The target is the sulfur carrier protein ThiS from Parashewanella.

Target sequence: MIQINYNGDQISIDKNSTILSAIEQAILLRDESISLKGIAVVYNNKVLPRRLWTETVCQQSDELQVFQAVAGG

Starting binder, an 88-residue miniprotein: SKKKKKKKLEKEGEKLFKEVEKQEKYPKKLRRIIRRVKRLFRLQNKEIDDDDEDADDYFEFFEIIISNLKFLLKSDDPDAELKIKPNQ

Computed backbone of the complex, before any changes:
Amino acid sequence: MIQINYNGDQISIDKNSTILSAIEQAILLRDESISLKGIAVVYNNKVLPRRLWTETVCQQSDELQVFQAVAGG
Amino acid sequence: SKKKKKKKLEKEGEKLFKEVEKQEKYPKKLRRIIRRVKRLFRLQNKEIDDDDEDADDYFEFFEIIISNLKFLLKSDDPDAELKIKPNQ
Repeated sequence: MIQINYNGDQISIDKNSTILSAIEQAILLRDESISLKGIAVVYNNKVLPRRLWTETVCQQSDELQVFQAVAGG
Repeated sequence: SKKKKKKKLEKEGEKLFKEVEKQEKYPKKLRRIIRRVKRLFRLQNKEIDDDDEDADDYFEFFEIIISNLKFLLKSDDPDAELKIKPNQ
């Protein structure tokens, strides 16, 4: 298990998780209703393009922010 | 054109940040989040290559931030946060 900051909260996720897997774990752990189609991901202060979600592995103490569109987005 | 869309989103975002930063009703925590998001918005704008396949992902980020700022300005709730979701 590693500890990451997800949207300002510290959470525990599986070691060697891709960013995509980390987001899925975070959503499940927090019982969130979030569609992956309508979000933007910021990884350590850089927007992470969708193509890199499966190619980037989370590290201990990483910061992950997920932003949702408000109106139909 | 992607150059035109980038300029439009950049200009709209900067206008909205200015309007939000004028608001005195927001709590200190929200003001800090807004400043952090503004720095992030400006930083990503410098990294976009107009011909980059990833440009659409950066535009989506800008559009999402703009949407959240517009919602925040329309809200009279002083406890509103930038992680407001579409189905709220």

All structures and effects described here were computed, by comparing predicted complexes, and none was measured.

## Step 1: Lys85 to Pro

Predicted binding improved when the binder's Lys85 was mutated to Pro. In this loop near the end of the binder, lysine had rested against the target's Gln68, whereas proline settled against the target's Asn7 and Phe67. A compact, nonpolar ring suits an aromatic neighbor, and proline may also have steadied the loop. This design became the reference for the next mutations.

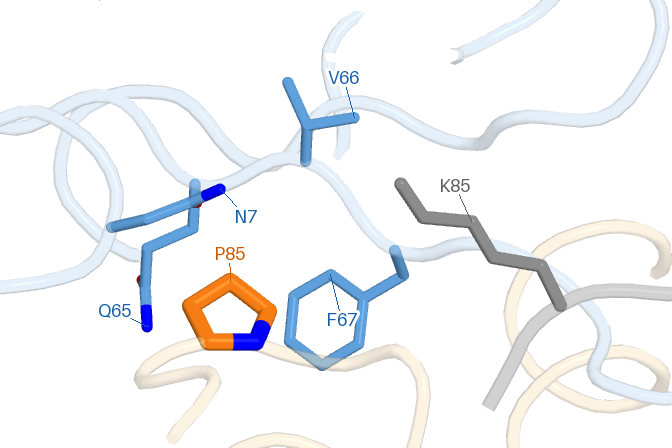
Lys85 to Pro near the target's Asn7 and Phe67, with the old side chain in gray, the new one in orange and target residues in blue. Dashes in these pictures mark polar contacts in a single prediction; the description keeps to bonds found in a majority of the models.

## Step 2: Lys83 to Leu

Mutating Lys83 to Leu, in the same binder loop, left predicted binding level with the reference. Lysine had only grazed the target's Gln68 and Val70, and leucine only grazed its Phe67, too loose a contact for a greasy side chain to offer much. The binder's Arg36 also lost its salt bridge to the target's Glu63. The mutation was not kept.

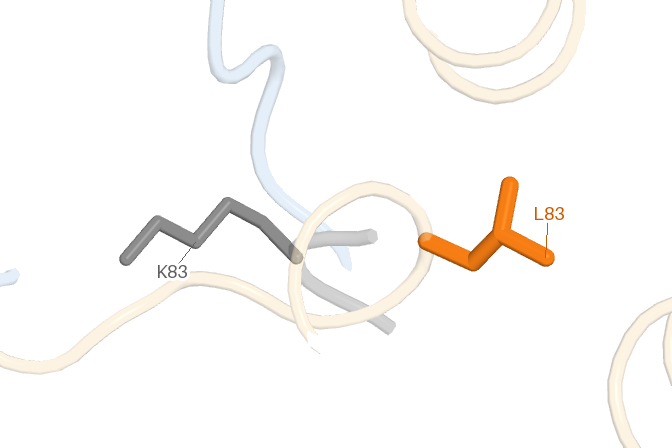
Lys83 to Leu, with no target residue near enough to be drawn.

## Step 3: Phe61 to Leu

Phe61 to Leu was likely a wash for predicted binding. From the binder's third helix, both side chains sat against a hydrophobic patch formed by the target's Ala40, Val42, Val47 and Phe67. The patch apparently did not require an aromatic ring. The salt bridge from the binder's Arg36 dropped out here too, and Phe61 stayed.

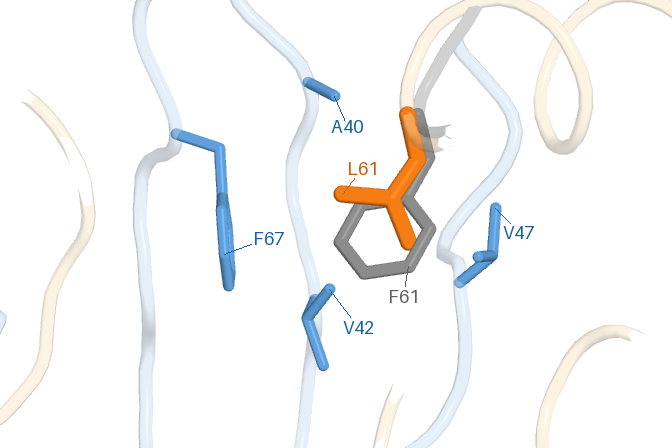
Phe61 to Leu among the target's Ala40, Val42, Val47 and Phe67.

## Step 4: Asp54 to Asn

The modeled complex suggested that Asp54 to Asn did not change binding. This residue of the binder's third helix stayed against the target's Pro49, while its salt bridge to the target's Arg51 became a hydrogen bond. A neutral polar partner seemed to serve that arginine about as well as a charged one. The reference kept Asp54.

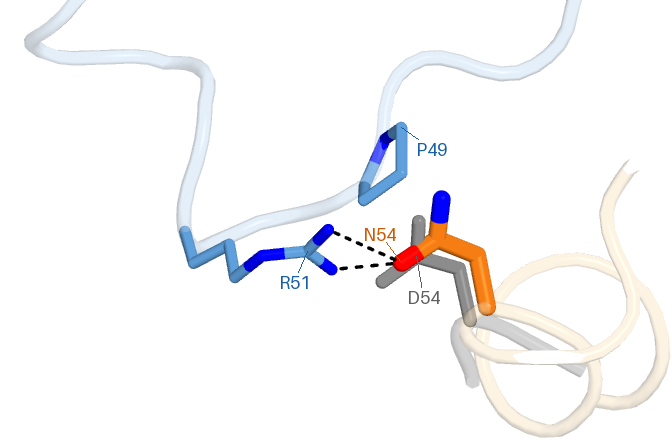
Asp54 to Asn beside the target's Pro49 and Arg51.

## Step 5: Arg36 to Lys

Arg36 to Lys, in the binder's second helix, gave a worse predicted binder. Lysine preserved the salt bridge to the target's Glu63 and added hydrogen bonds to its Asn45 and Gln65, and some new packing appeared elsewhere.

However, the binder's Leu40 left the target's Phe67, and the binder's Gln44 lost both its hydrogen bond to the backbone of the target's Asn45 and its contact with neighboring Lys46. Those losses may have outweighed the gains. The mutation was dropped.

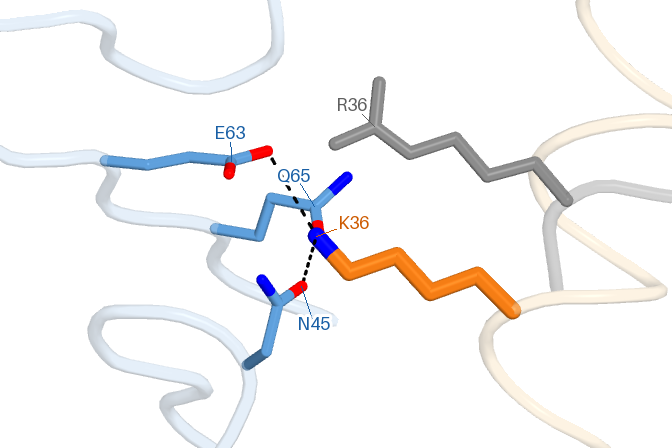
Arg36 to Lys with the target's Asn45, Glu63 and Gln65.

## Step 6: Arg36 to Gly

After Arg36 was mutated to Gly, predicted binding remained comparable. Glycine gave up the salt bridge to the target's Glu63 and made no lasting contact, while the binder's Ser67 gained a hydrogen bond to the backbone of the target's Val70. The bridge therefore looked dispensable, suggesting that lysine's problem had been the rearrangement around it. Arg36 remained for now.

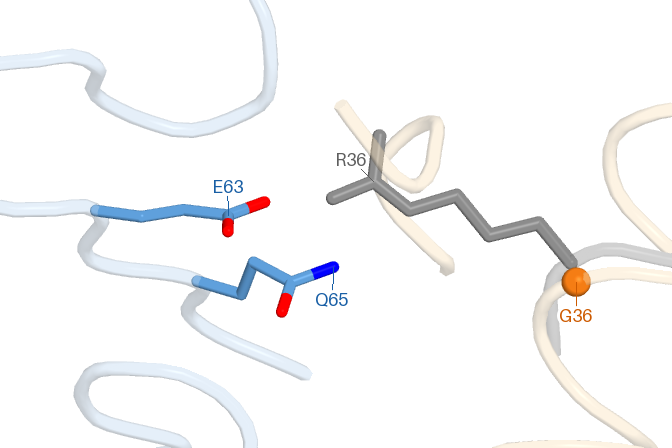
Arg36 to Gly near the target's Glu63 and Gln65.

## Step 7: Val37 to Ile

Val37 to Ile registered no predicted change from the reference. The extra carbon on the binder's second helix turned a glancing contact with the target's Phe67 into real packing. That is a sensible chemical match, but it brought no evident benefit and was not carried forward.

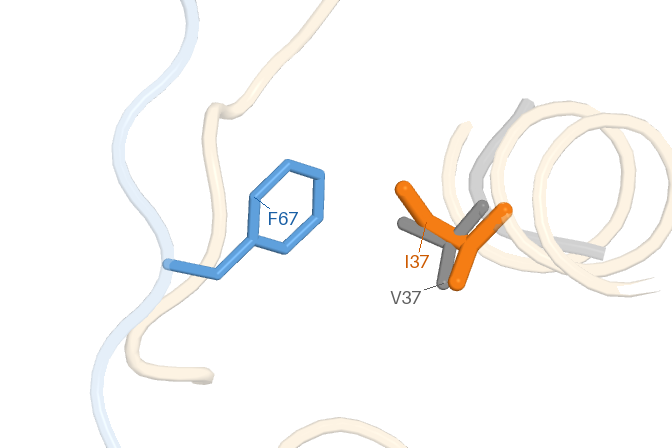
Val37 to Ile next to the target's Phe67.

## Step 8: Asp57 to Tyr

Asp57 to Tyr was likely a major setback for predicted binding. From the binder's third helix, aspartate had touched the target's Pro49 and hydrogen bonded to the backbone of its Arg50. A small carboxylate is well suited to accepting such a bond at the start of a helix. Tyrosine leaned on both residues but lost the bond.

Its bulk may also have shifted the binder, whose Gln44 let go of the target's Asn45 and Lys46 while its Phe61 left the target's Val42. New contacts from the binder's Arg36 and Tyr58 did not compensate, and Asp57 stayed.

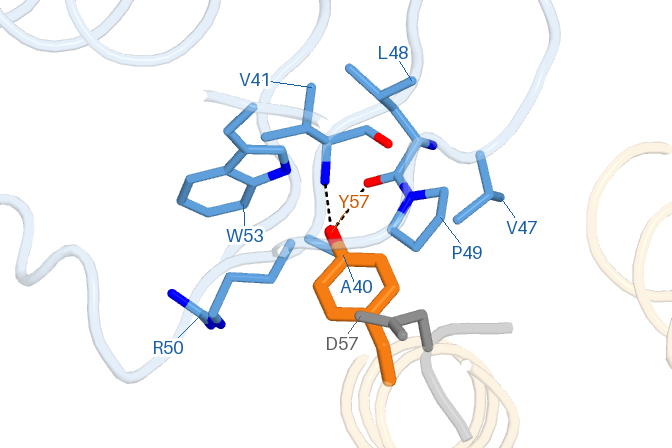
Asp57 to Tyr near the target's Val47, Leu48, Pro49, Arg50 and Trp53.

## Step 9: Gln44 to Asn

In the modeled complex, Gln44 to Asn tightened binding. Both amides reached from the binder's second helix to hydrogen bond with the backbone of the target's Asn45 and Val47, and both lay against its Lys46 and Val47. The binder's Arg36 again lost its salt bridge.

The contacts do not explain the gain, though a shorter side chain may hold the same bonds with less flexibility to give up. This design became the reference.

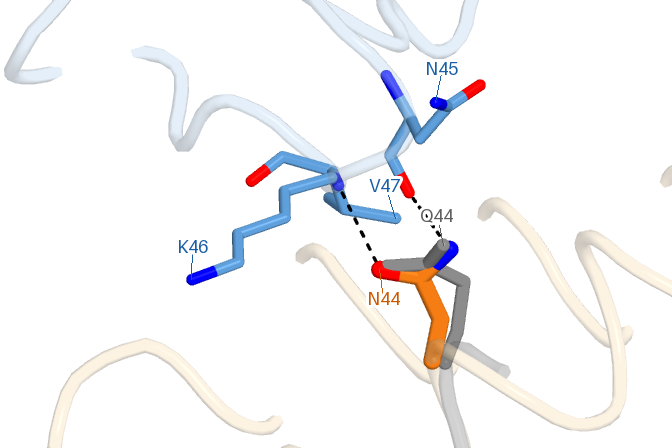
Gln44 to Asn against the target's Asn45, Lys46 and Val47.

## Step 10: Lys83 to Leu with Asn44 in place

Lys83 to Leu, tested on the new reference, made no difference to predicted binding. Leucine again traded faint contacts with the target's Gln68 and Val70 for a faint one with its Phe67. The binder's Leu82 met the target's Val70 and the binder's Glu47 met the target's Lys46, to no apparent advantage. The reference was unchanged.

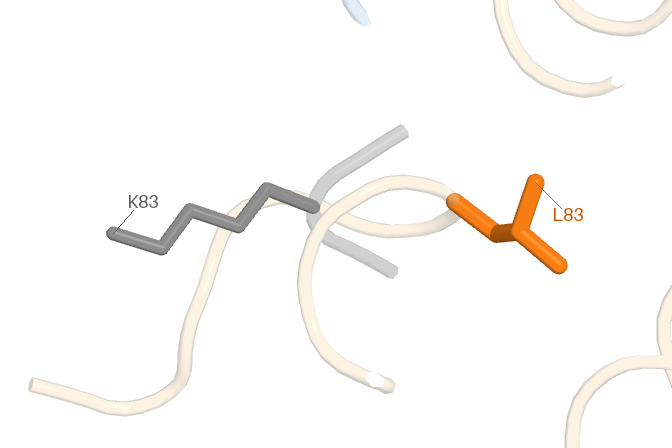
Lys83 to Leu, again with no target residue within drawing range.

## Step 11: Glu53 to Tyr

Binding was predicted to stay much the same after Glu53 was mutated to Tyr. In the loop before the binder's third helix, a salt bridge to the target's Arg51 gave way to packing against that residue. Aromatic rings often lie well against arginine, so this may have been an even trade. The binder's Glu47 also lost its salt bridge to the target's Lys46. Glu53 was retained.

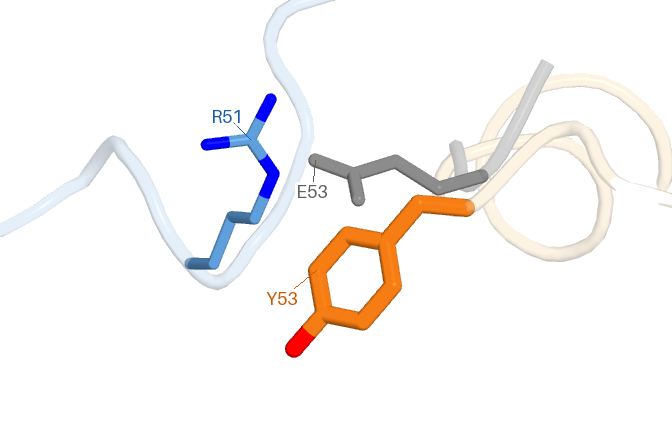
Glu53 to Tyr beside the target's Arg51.

## Step 12: Leu40 to Phe

Leu40 to Phe was a predicted regression from the reference. On the binder's second helix, leucine had nestled against the target's Asn45 and Phe67. Phenylalanine kept those neighbors and reached the target's Val42 and Gln65 as well. The broader contact does not account for the decline, although a rigid ring may have been awkward to fit here. Leu40 stayed.

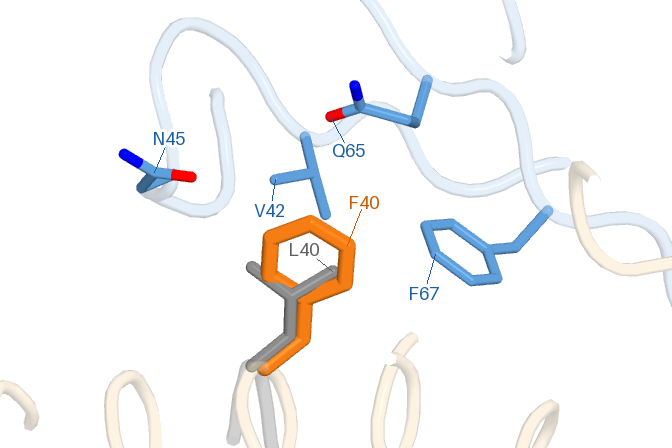
Leu40 to Phe among the target's Val42, Asn45, Gln65 and Phe67.

## Step 13: Glu60 to Tyr, Phe61 to Ile, Pro85 to Lys

Together, Glu60 to Tyr, Phe61 to Ile and Pro85 to Lys were likely a severe setback for predicted binding. In the binder's third helix, Tyr60 exchanged a salt bridge with the target's Arg50 for contact with its Gly38 and Ile39, including a hydrogen bond to the Gly38 backbone. The binder's Ile61 failed to reach the target's Val42, and its Lys85 only brushed the target's Asn7 and Phe67.

The binder's Ile64 and Ile65 also lost touch with the target's Ile39 and Phe67, respectively. Thinner hydrophobic packing is a plausible cause, and step 1 had already favored proline at 85, but the blame cannot be apportioned. None of these mutations was kept.

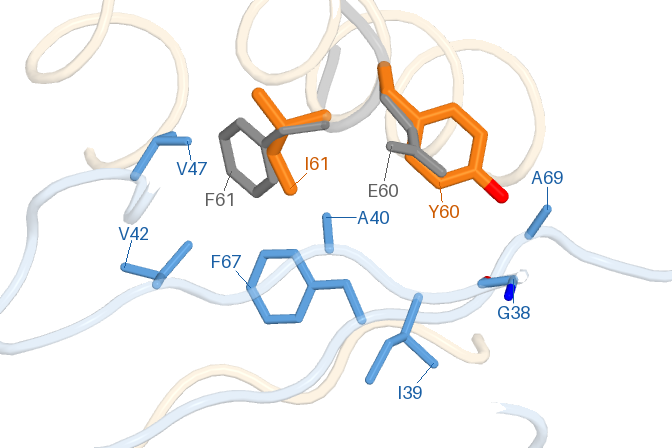
Phe61 to Ile and Glu60 to Tyr near the target's Gly38, Ile39, Ala40, Val42, Val47 and Phe67.

## Step 14: Asn44 to Val

The model indicated that Asn44 to Val loosened binding. Valine still touched the target's Val47, but it has no polar group to replace the hydrogen bonds to the backbone of the target's Asn45 and Val47. Contact with the target's Lys46 vanished too, as did the salt bridge to it from the binder's Glu47. With glutamine and asparagine both making those hydrogen bonds, the amide appeared to matter. Asn44 was retained.

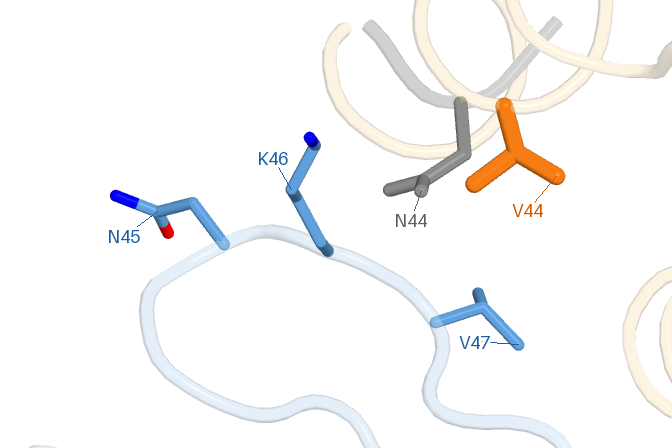
Asn44 to Val facing the target's Asn45, Lys46 and Val47.

## Step 15: Pro85 to Tyr

Pro85 to Tyr brought no change in predicted binding. The binder's proline had sat against the target's Phe67, while tyrosine merely skimmed that residue and the target's Asn7. Close packing alone thus could not explain proline's earlier advantage, and this spot may simply prefer an uncharged ring to lysine. Pro85 remained.

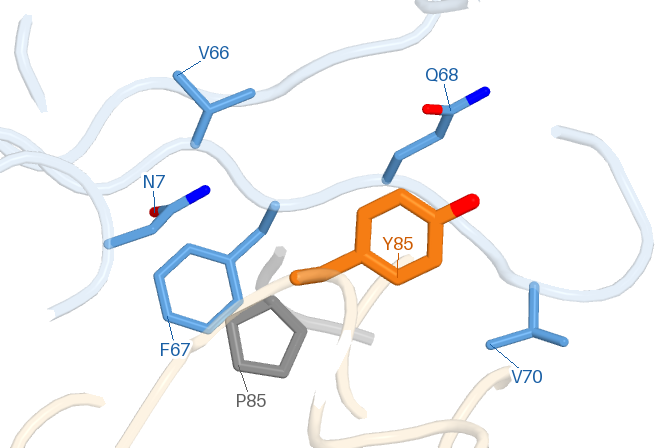
Pro85 to Tyr near the target's Asn7, Val66, Phe67, Gln68 and Val70.

## Step 16: Arg36 to Asn, Glu60 to Leu, Lys83 to Leu

Predicted binding improved with the combination of Arg36 to Asn, Glu60 to Leu and Lys83 to Leu. The binder's Asn36 hydrogen bonded to the target's Gln65, which arginine had only grazed. Its Leu60 gave up the salt bridge to the target's Arg50 and lay loosely by the target's Gly38, Ile39 and Ala40, while its Leu83 now rested firmly on the target's Val70.

Elsewhere, the binder's Arg39 gained a hydrogen bond to the target's Asn45 and the binder's Leu40 reached the target's Val42, although the binder's Glu47 lost its salt bridge. Leu83 alone had twice been neutral, and the other mutations were never isolated, so the credit belongs to the set. This design became the reference.

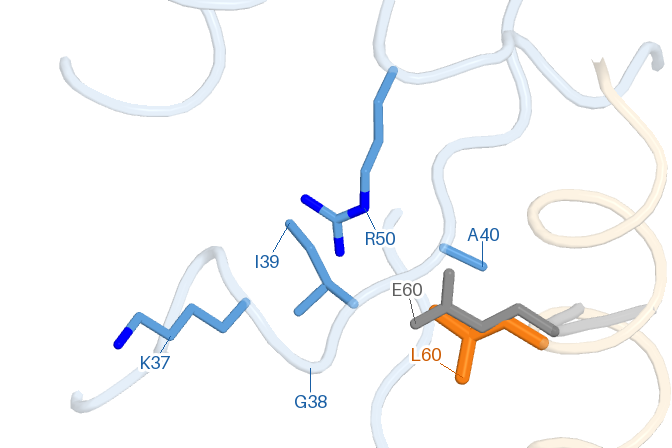
Glu60 to Leu near the target's Lys37, Gly38, Ile39, Ala40 and Arg50.

## Step 17: Ile64 to Leu, Phe71 to Tyr, Glu81 to Lys

Ile64 to Leu, Phe71 to Tyr and Glu81 to Lys together left predicted binding even with the reference. In the binder's third helix, Leu64 kept isoleucine's contacts with the target's Ile39, Phe67 and Gln68 and added its Ala40 and Ala69. The binder's Tyr71 covered the target's Val70 as phenylalanine had, and loop position 81 stayed clear of the target. The interface swaps conserved the chemistry, which fits the flat result. None was kept.

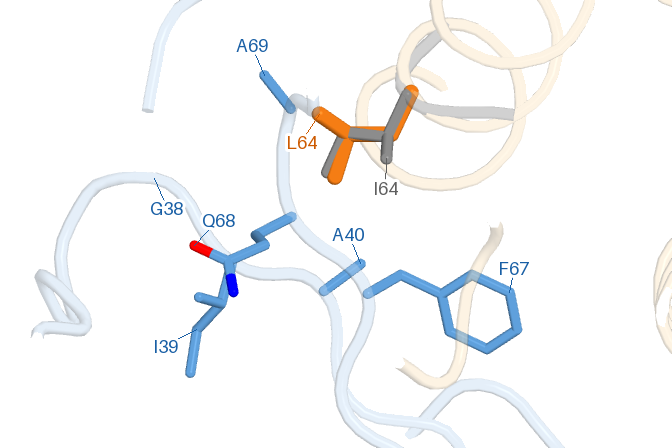
Ile64 to Leu among the target's Ile39, Ala40, Phe67, Gln68 and Ala69.

## Step 18: Pro27 to Ser, Asp49 to Ser, Glu81 to Lys

The combination of Pro27 to Ser, Asp49 to Ser and Glu81 to Lys was likely neutral for predicted binding. All lay in binder loops and had no lasting contact with the target before or after, so there was little for them to change. The reference stood.

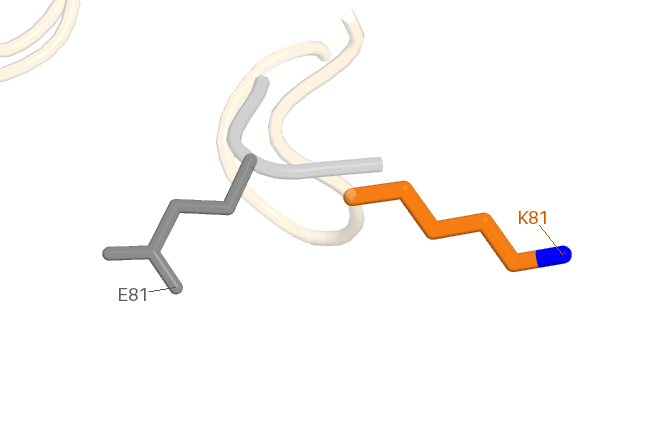
Glu81 to Lys, with no target residue close enough to appear.

## Step 19: Ile84 to Met

The modeled complex suggested that Ile84 to Met left binding unchanged. Isoleucine in this binder loop had not engaged the target, and the longer methionine just reached the target's Asn7, Val66 and Phe67. The binder's Ile65 meanwhile lost contact with the target's Phe67, perhaps offsetting any small gain. The mutation was not adopted.

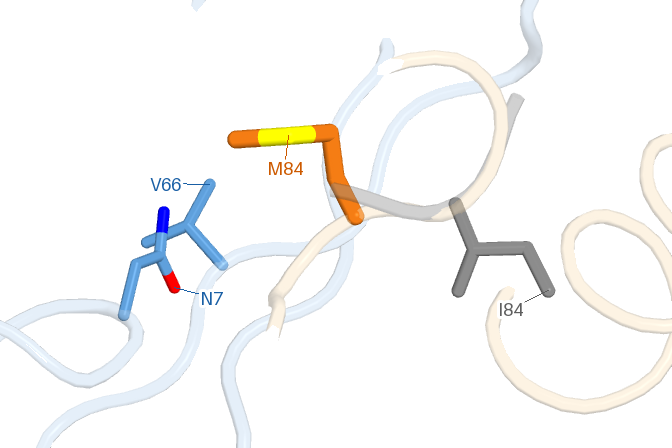
Ile84 to Met near the target's Asn7 and Val66.

## What the predictions favor

The best design came from step 16 and carried Arg36 to Asn, Gln44 to Asn, Glu60 to Leu, Lys83 to Leu and Pro85 in place of Lys. It was predicted to bind far better than the starting design, with a confidently modeled interface.

Final binder: SKKKKKKKLEKEGEKLFKEVEKQEKYPKKLRRIIRNVKRLFRLNNKEIDDDDEDADDYFLFFEIIISNLKFLLKSDDPDAELLIPPNQ

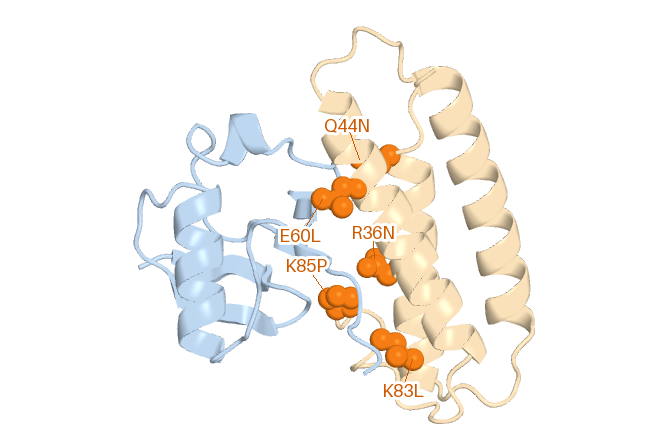
The whole final complex, with the target in pale blue, the binder in pale orange and the side chains that differ from the start as orange spheres.

The predictions favor hydrophobic cover for the target's Ala40, Val42, Val47 and Phe67. Binder position 61 covered this patch about equally well as Phe or Leu, surrounded by Val37, Leu40, Tyr58, Ile64 and Ile65. At the edge, the binder's Phe71 and Leu83 covered the target's Val70, and Pro or Tyr at binder position 85 was preferable to Lys.

They also favor small polar side chains that bond to the target's backbone. Binder position 44 did best with Asn facing the target's Asn45 and Val47, and position 57 with Asp facing the target's Arg50. The binder's Asn68 made similar bonds to the target's Gln68 and Val70, though it was never varied. Salt bridges mattered less, since those from binder positions 36, 53 and 54 could each be lost with little predicted effect, and the best design did without the one from position 60.

The changes to avoid are a bulky ring at binder position 40 or 57, a nonpolar residue such as Val at 44, and Lys at 36. Extra contacts alone did not promise tighter predicted binding, particularly when they came at the expense of backbone hydrogen bonds.